The target is the putative phosphatase YieH from Flavobacteriaceae, possibly a single domain of it.

Target sequence: MKQYKCVIFDCDGVLVDSEPVSIQVLVDIANEYGANIDLAYGMEHFKGSFFDACKRMISELAQKELPDSLESEYRQRSLKLLKKI

Starting nanobody, numbered sequentially along the chain: QVQLQESGGGLVQAGGSLRLSCTVSGRTDSPFAMGWFRQAAGKGREFVAAMYWRSGSAYHTDSVKGRFTISKDSAKNTMYLQMNSLKPEDTAVYYCAHLLTLGSYITEDLAENWGQGTQVTVSS

This is the structural model for those sequences.
Amino acid sequence: MKQYKCVIFDCDGVLVDSEPVSIQVLVDIANEYGANIDLAYGMEHFKGSFFDACKRMISELAQKELPDSLESEYRQRSLKLLKKI
Amino acid sequence: QVQLQESGGGLVQAGGSLRLSCTVSGRTDSPFAMGWFRQAAGKGREFVAAMYWRSGSAYHTDSVKGRFTISKDSAKNTMYLQMNSLKPEDTAVYYCAHLLTLGSYITEDLAENWGQGTQVTVSS
């Protein structure tokens, strides 16, 4: 039984899962806001980090405020993608 | 319920241009990524181009860079593929799709929904 701890723990201190799928989802979200990064960047900077720290990094890269719903969106998309692979 | 409809295919001579459209209808959440794939006779579907919907950031496979341009009109929920300098090897059925990711996992297995396809035929 494998669970993504950062997806399950929807709060302060939630860690981003180290699985490439979870990092790719966060990279996809970042690029939707205009950060223009790739998986290698995500693996280096998001892996093992708290979600709030990643959100701040993405906000700075994209030069945009990010919605409060971002963590929920990340969790939902991560689960959906995992079910397909 | 959710449908993707391609249009704009046809017969064109080599060197010519076509613009494909993909319109989303039915119940759909805001798509985060959409793309174009193509399938030549007797081959599997191959990636052509894709974009992140919100930002407009676009990616094209190497064989079409400089010739094809993906774009969108958010108000019309429509994605486009402008195809210039067409070659006979571009002949295929072109499909649009909702994509779950634009990373290294861009395969037909990671598409959420597909259109019906539009034929593009490039004569020499």

All structures and outcomes here are computed predictions, and none has been tested by experiment.

With the change Y52I, predicted binding deteriorates sharply relative to the template, meaning the best design so far, here the starting nanobody. The binder's Tyr52, in CDR2, hydrogen-bonds to target Asp28 and Asn31 and rests against both of them and Glu32. Isoleucine is shorter and has neither ring nor hydroxyl, which may explain why the variant cannot be placed reliably on the target. Tyr52 stays.

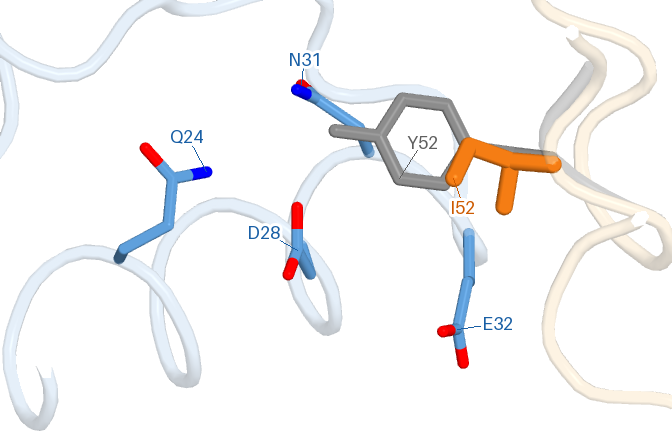
Y52I overlaid on the template's pose near target Gln24, Asp28, Asn31 and Glu32, with the old side chain gray, the new one orange and target residues blue. Each close-up shows one of several predicted models, with close polar atoms joined by dashes; the text counts only contacts that most of the models share.

The binder bearing S57I is predicted to engage the target far more tightly than the template does. Ser57, also in CDR2, only grazes target Asn31, whereas isoleucine lies against Asn31, Gly34 and Asn36. Glycine has no side chain and leaves the neighboring backbone exposed, so a compact nonpolar group can plausibly settle there, at the junction of helix and loop. This variant becomes the template.

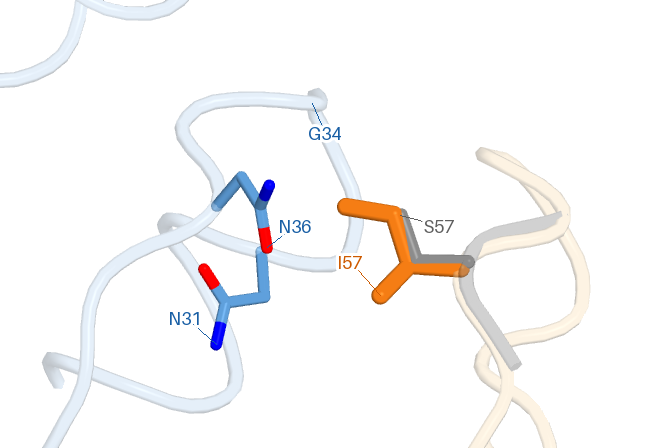
S57I beside target Asn31, Gly34 and Asn36.

For I57N, the predicted verdict on binding is unfavorable. The binder's new asparagine forms a hydrogen bond to the backbone of target Ala35 but gives up the isoleucine's packing against Asn31, Gly34 and Asn36. A hydrogen bond at a surface competes with water and probably does not repay that loss. Ile57 is kept.

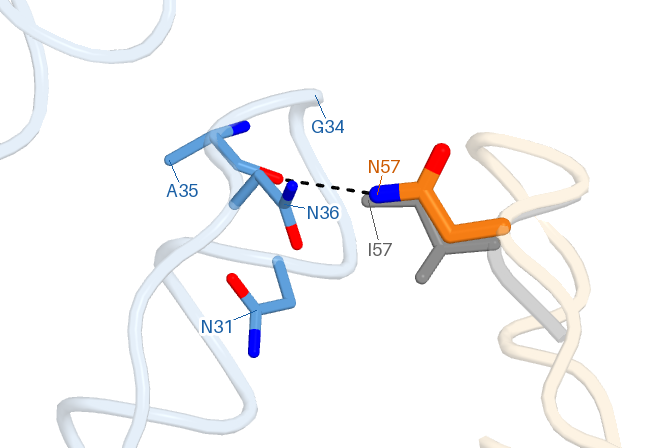
I57N with target Asn31, Gly34, Ala35 and Asn36.

The I57Y variant is predicted to be a severely impaired binder. Tyrosine replaces the binder's isoleucine with a long, rigid ring, and no trustworthy model of the complex results. The site along target Asn31, Gly34 and Asn36 may suit a side chain of moderate size, with extra bulk hard to accommodate. The template keeps Ile57.

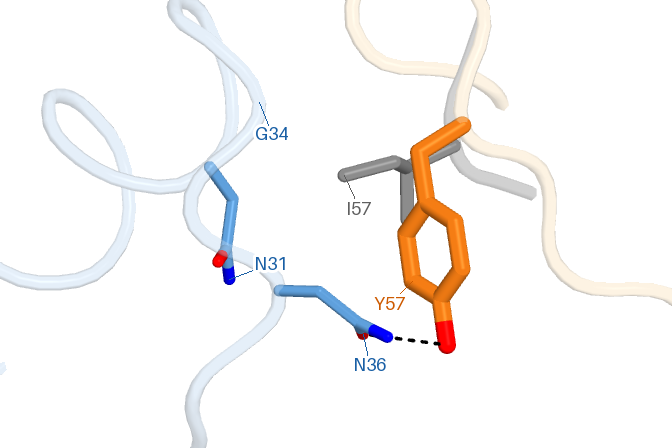
I57Y next to target Asn31, Gly34 and Asn36.

With T101S, predicted binding improves over the template. At this CDR3 position in the binder, threonine and serine both hydrogen-bond to target Asp28 and touch Leu81, so the contacts do not explain the gain. One possibility is that space is tight, and that dropping a methyl group eases the fit while preserving the hydroxyl. Ser101 joins Ile57 in the template.

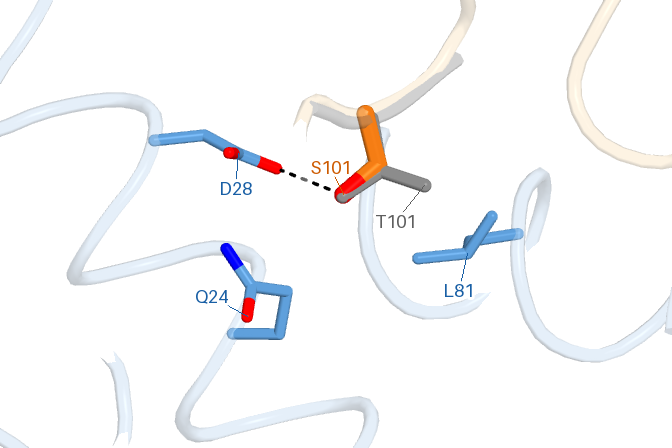
T101S among target Gln24, Asp28 and Leu81.

The binder bearing S101R is expected to hold the target far less tightly than the template does. Arginine might seem a natural partner for target Asp28, but it is much longer than the serine that bonds to that residue and touches Leu81. No dependable bound arrangement emerges, suggesting that a complementary charge cannot make up for excess size here. Ser101 remains.

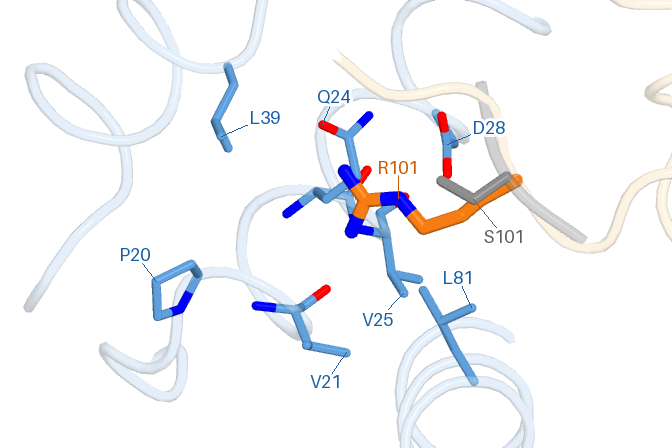
S101R overlaid on the template's pose, with nearby target residues including Val21, Gln24, Val25, Asp28 and Leu81.

Turning to Y52K, the computed binding verdict is strongly unfavorable. Lysine offers a positive charge near target Asp28 and Glu32, but removes the binder tyrosine's hydrogen bonds and its flat packing surface. The variant has no convincing position on the target, so a flexible charged chain appears to be a poor substitute for the ring and hydroxyl. Tyr52 is retained.

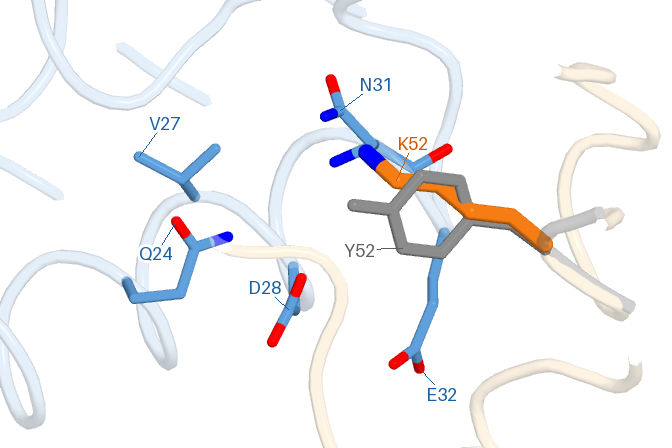
Y52K overlaid on the template's pose near target Asp28, Asn31 and Glu32.

The Y59E variant is modelled as a much weaker binder. Tyr59, in the binder's CDR2, makes only glancing contact with target Asn31, Asn36 and Ile37, yet with glutamate the complex cannot be modelled reliably. Such light contacts do not account for so large a loss. The ring may support the nanobody's own structure, or a negative charge may be unwelcome near this acidic stretch of the target. The change is dropped.

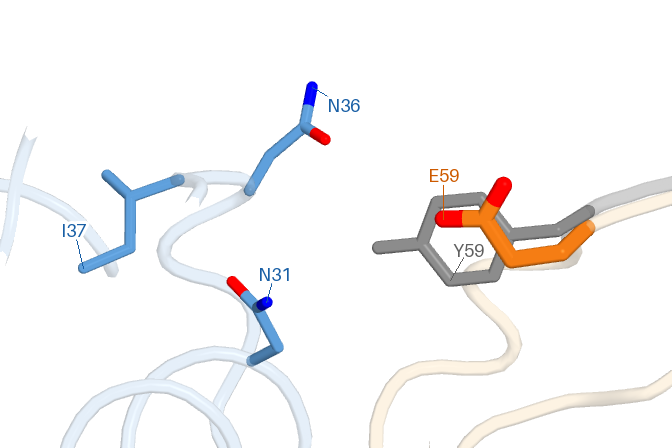
Y59E near target Asn31, Asn36 and Ile37.

With S101Y, predicted binding falls steeply relative to the template. The binder's new tyrosine presses against target Gln24, Asp28 and Leu81, but the serine's hydrogen bond to Asp28 is gone. Tyrosine also has a hydroxyl, though it is probably carried too far from the backbone to play the same role. Touching more of the target does not guarantee a better fit, and Ser101 stays.

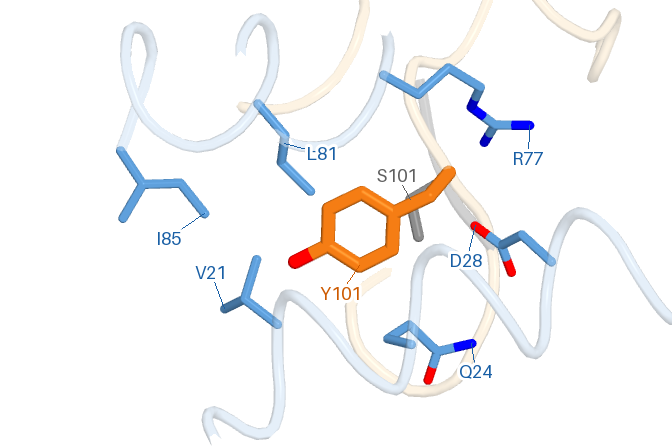
S101Y surrounded by target residues including Gln24, Asp28, Arg77 and Leu81.

The binder bearing A111Y is predicted to engage the target much more weakly than the template does. Ala111, in CDR3, hydrogen-bonds to target Lys84 through its backbone, and the tyrosine variant yields no credible complex. Tyrosine has the same backbone atoms, so the contact alone does not explain this. The large ring may instead disturb the shape of the binder's loop. Ala111 is kept.

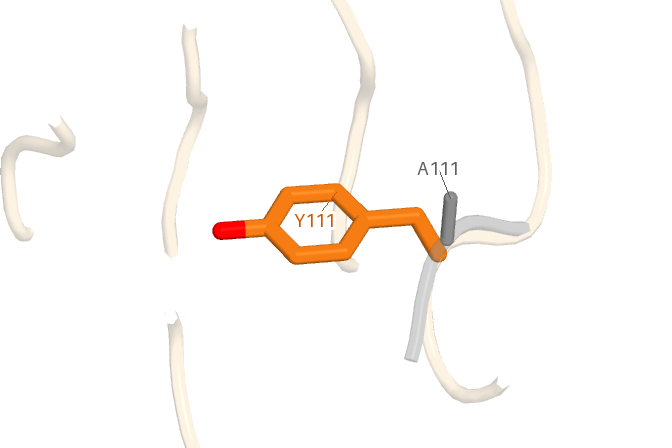
A111Y overlaid on the template's pose, with no target residue close enough to be drawn.

For Y52F, the predicted effect on binding is strongly unfavorable. Phenylalanine preserves the ring that the binder lays against target Asp28, Asn31 and Glu32, and removes only the hydroxyl. Even so, the variant finds no reliable placement. Together with the isoleucine and lysine results, this points to the tyrosine's hydrogen bonding as a key part of the interface. Tyr52 remains.

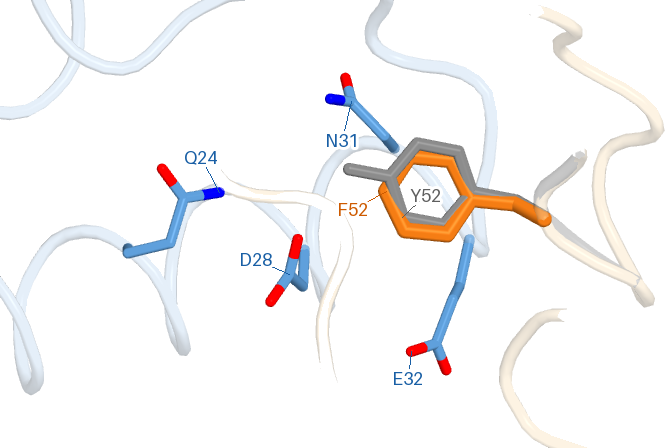
Y52F overlaid on the template's pose near target Gln24, Asp28, Asn31 and Glu32.

The G103A variant is predicted to be an improved binder. Gly103, in CDR3, just brushes target Gln24. Alanine packs against Gln24 and Val27, and its backbone forms a hydrogen bond to Asp28. The added methyl group probably fills a small gap and may also steady the loop, since alanine allows fewer backbone conformations than glycine. The template now carries Ile57, Ser101 and Ala103.

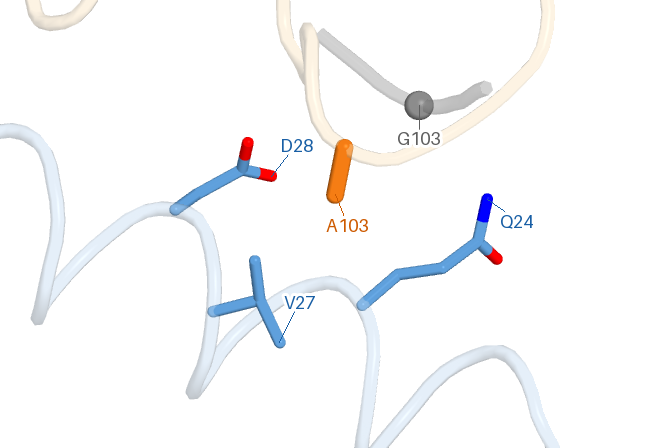
G103A beside target Gln24, Val27 and Asp28.

With L102I, predicted binding deteriorates relative to the template. Either residue at this CDR3 position hydrogen-bonds to target Asp28 through its backbone. The differences lie elsewhere: the binder's Ala103 loses its contact with Val27 and its bond to Asp28, while Phe32 in CDR1 comes to touch Asp28. Isoleucine branches closer to the backbone than leucine and may nudge its neighbor out of place. Leu102 stays.

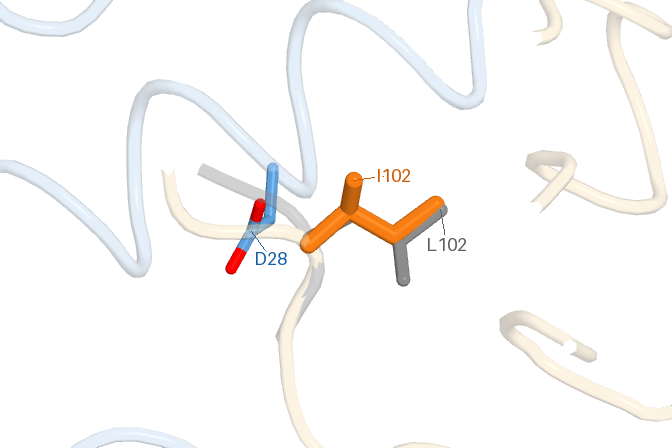
L102I next to target Asp28.

The binder bearing I57N, this time alongside Ser101 and Ala103, is predicted to engage the target less tightly than the template does. Here the asparagine merely skims target Asn31, without the bond to Ala35 seen earlier. Both asparagine variants lose the packing along Asn31, Gly34 and Asn36, which supports that loss as their common weakness. Ile57 is retained.

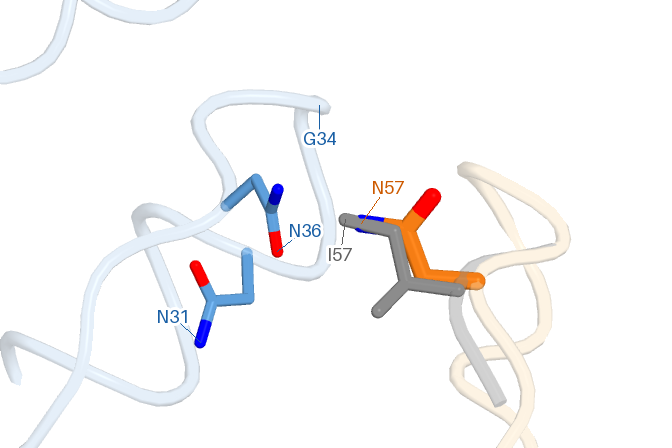
I57N near target Asn31, Gly34 and Asn36.

Looking at L100S, the computed binding verdict is unfavorable. The binder's Leu100, in CDR3, lies against target Lys80, Leu81 and Lys84, while serine reaches only Lys84. The binder's Asp109 gains a backbone hydrogen bond to Lys84, apparently too little to compensate. Lysines have long hydrocarbon stems beneath their charged tips, and with Leu81 these likely form a nonpolar patch that leucine covers better. Leu100 is kept.

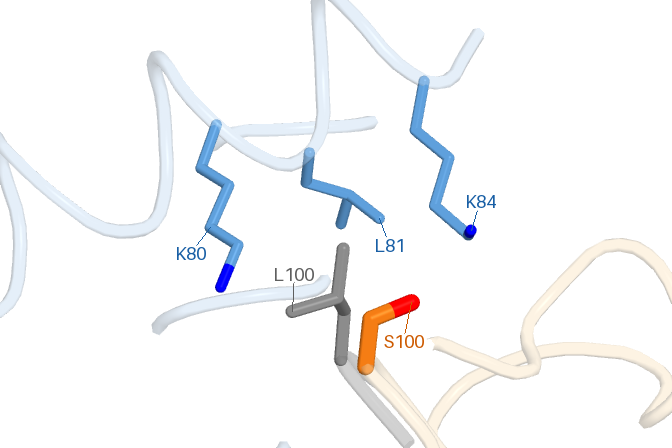
L100S with target Lys80, Leu81 and Lys84.

The I57D variant is predicted to be a greatly impaired binder. Aspartate makes only faint contact with target Asn31, Gly34 and Asn36, where isoleucine packs closely. The binder's Ser101 picks up packing and a hydrogen bond with target Gln24, but this does not rescue the variant. Aspartate probably pays both for lost packing and for a charge with no evident partner. Ile57 remains.

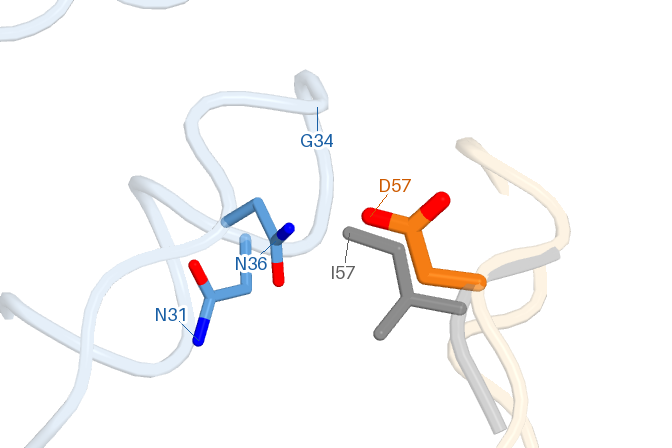
I57D beside target Asn31, Gly34 and Asn36.

With Y52V, predicted binding drops far below that of the template. The binder's valine still touches target Asn31 and Glu32 but loses the tyrosine's packing and hydrogen bond with Asp28, which Phe32 now contacts. CDR3 is affected too: Ala103 loses its contacts with target Val27 and Asp28, and Ala111 its bond to Lys84. This suggests that Tyr52, which is kept, helps position the whole binding surface.

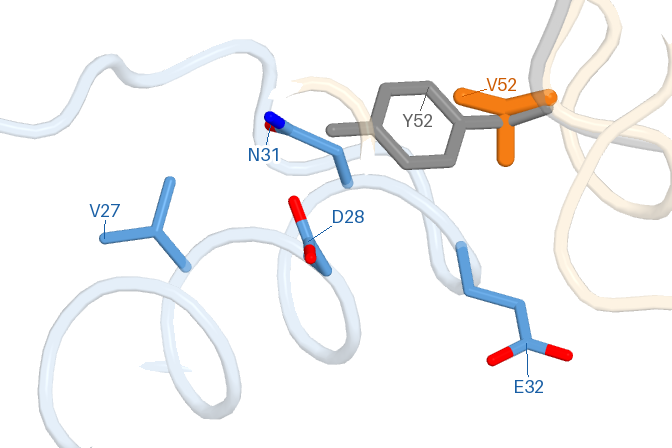
Y52V with target Val27, Asp28, Asn31 and Glu32.

The binder bearing S101L is expected to engage the target far less tightly than the template does. Leucine contacts target Gln24, Val25, Asp28 and Leu81, but its side chain cannot hydrogen-bond to Asp28, and the binder's Ala111 loses its bond to Lys84. As with arginine and tyrosine, the likely problem is bulk in a spot suited to a small hydroxyl-bearing residue. Ser101 stays.

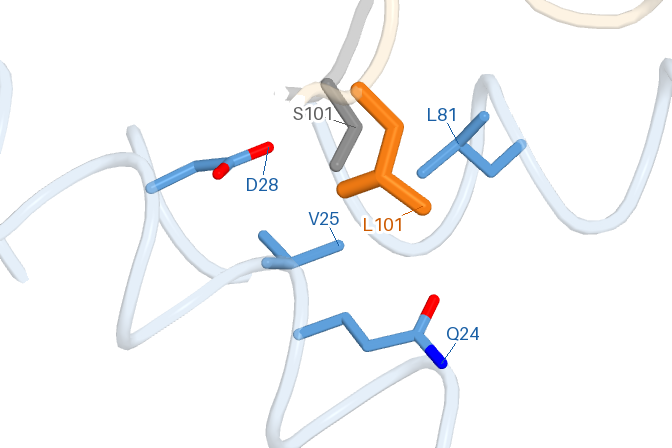
S101L among target Gln24, Val25, Asp28 and Leu81.

For S55Q, the predicted binding verdict is strongly unfavorable. The binder's Ser55, in CDR2, hydrogen-bonds to the backbone of target Asn31, sits against Glu32 and shares a backbone-to-backbone bond with it. Glutamine loses these interactions and lies on Tyr33 and Gly34 instead, while the binder's Ile57 loses contact with Gly34. The longer side chain probably keeps the loop from approaching the end of the target helix closely. Ser55 is retained.

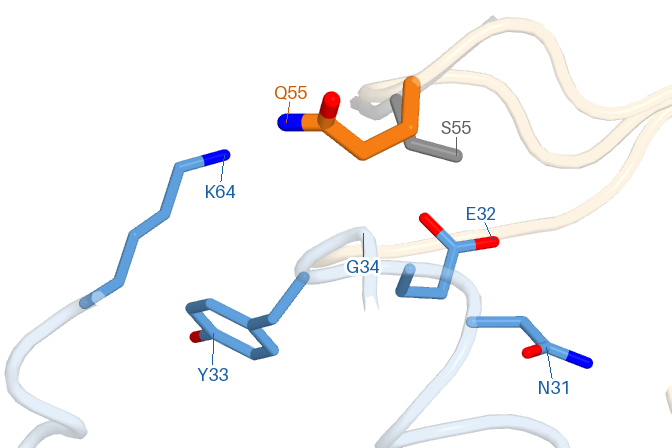
S55Q near target Asn31, Glu32, Tyr33 and Gly34.

The best design overall combines S57I, T101S and G103A. It is predicted to bind far better than the starting nanobody, and its interface is modelled with confidence.

Final sequence: QVQLQESGGGLVQAGGSLRLSCTVSGRTDSPFAMGWFRQAAGKGREFVAAMYWRSGIAYHTDSVKGRFTISKDSAKNTMYLQMNSLKPEDTAVYYCAHLLSLASYITEDLAENWGQGTQVTVSS

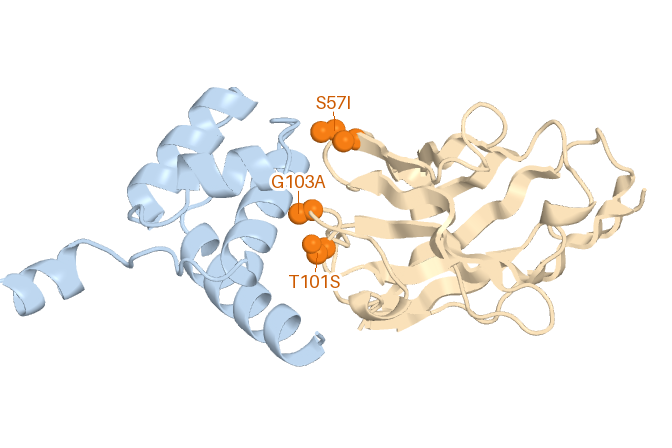
The whole final complex, with the target pale blue, the binder pale orange and the side chains that differ from the start shown as orange spheres.

The predictions favor a binder organized around target Asp28, which accepts hydrogen bonds from the binder's Tyr52 and Ser101 and from the backbones of Leu102 and Ala103. Position 52 calls for tyrosine, with both ring and hydroxyl. Position 101 does best with serine, ahead of threonine. Alanine at 103 adds a small contact with target Gln24 and Val27, and leucine is preferred to isoleucine at 102.

Around that center, the models favor isoleucine at binder position 57 to cover target Asn31, Gly34 and Asn36, serine at 55 to meet the target backbone, and leucine at 100 over target Lys80, Leu81 and Lys84. The binder's Tyr59 and Ala111 are also worth keeping, though the reasons are less clear. Other modelled contacts were never probed by a change: binder Phe32 with target Glu32 and Arg77, Arg54 with Glu32 and Tyr33, Ser104 with Gln24, and the salt bridge from Glu112 to Lys80.

The predictions argue against larger side chains at binder positions 55, 101 and 111, against polar or bulky aromatic replacements for Ile57, and against shrinking Leu100 to serine. Every added charge tried is also disfavored, even positive ones near the target's acidic residues. What this surface appears to reward is close-fitting, modestly sized side chains that leave the hydrogen bonds to Asp28 intact.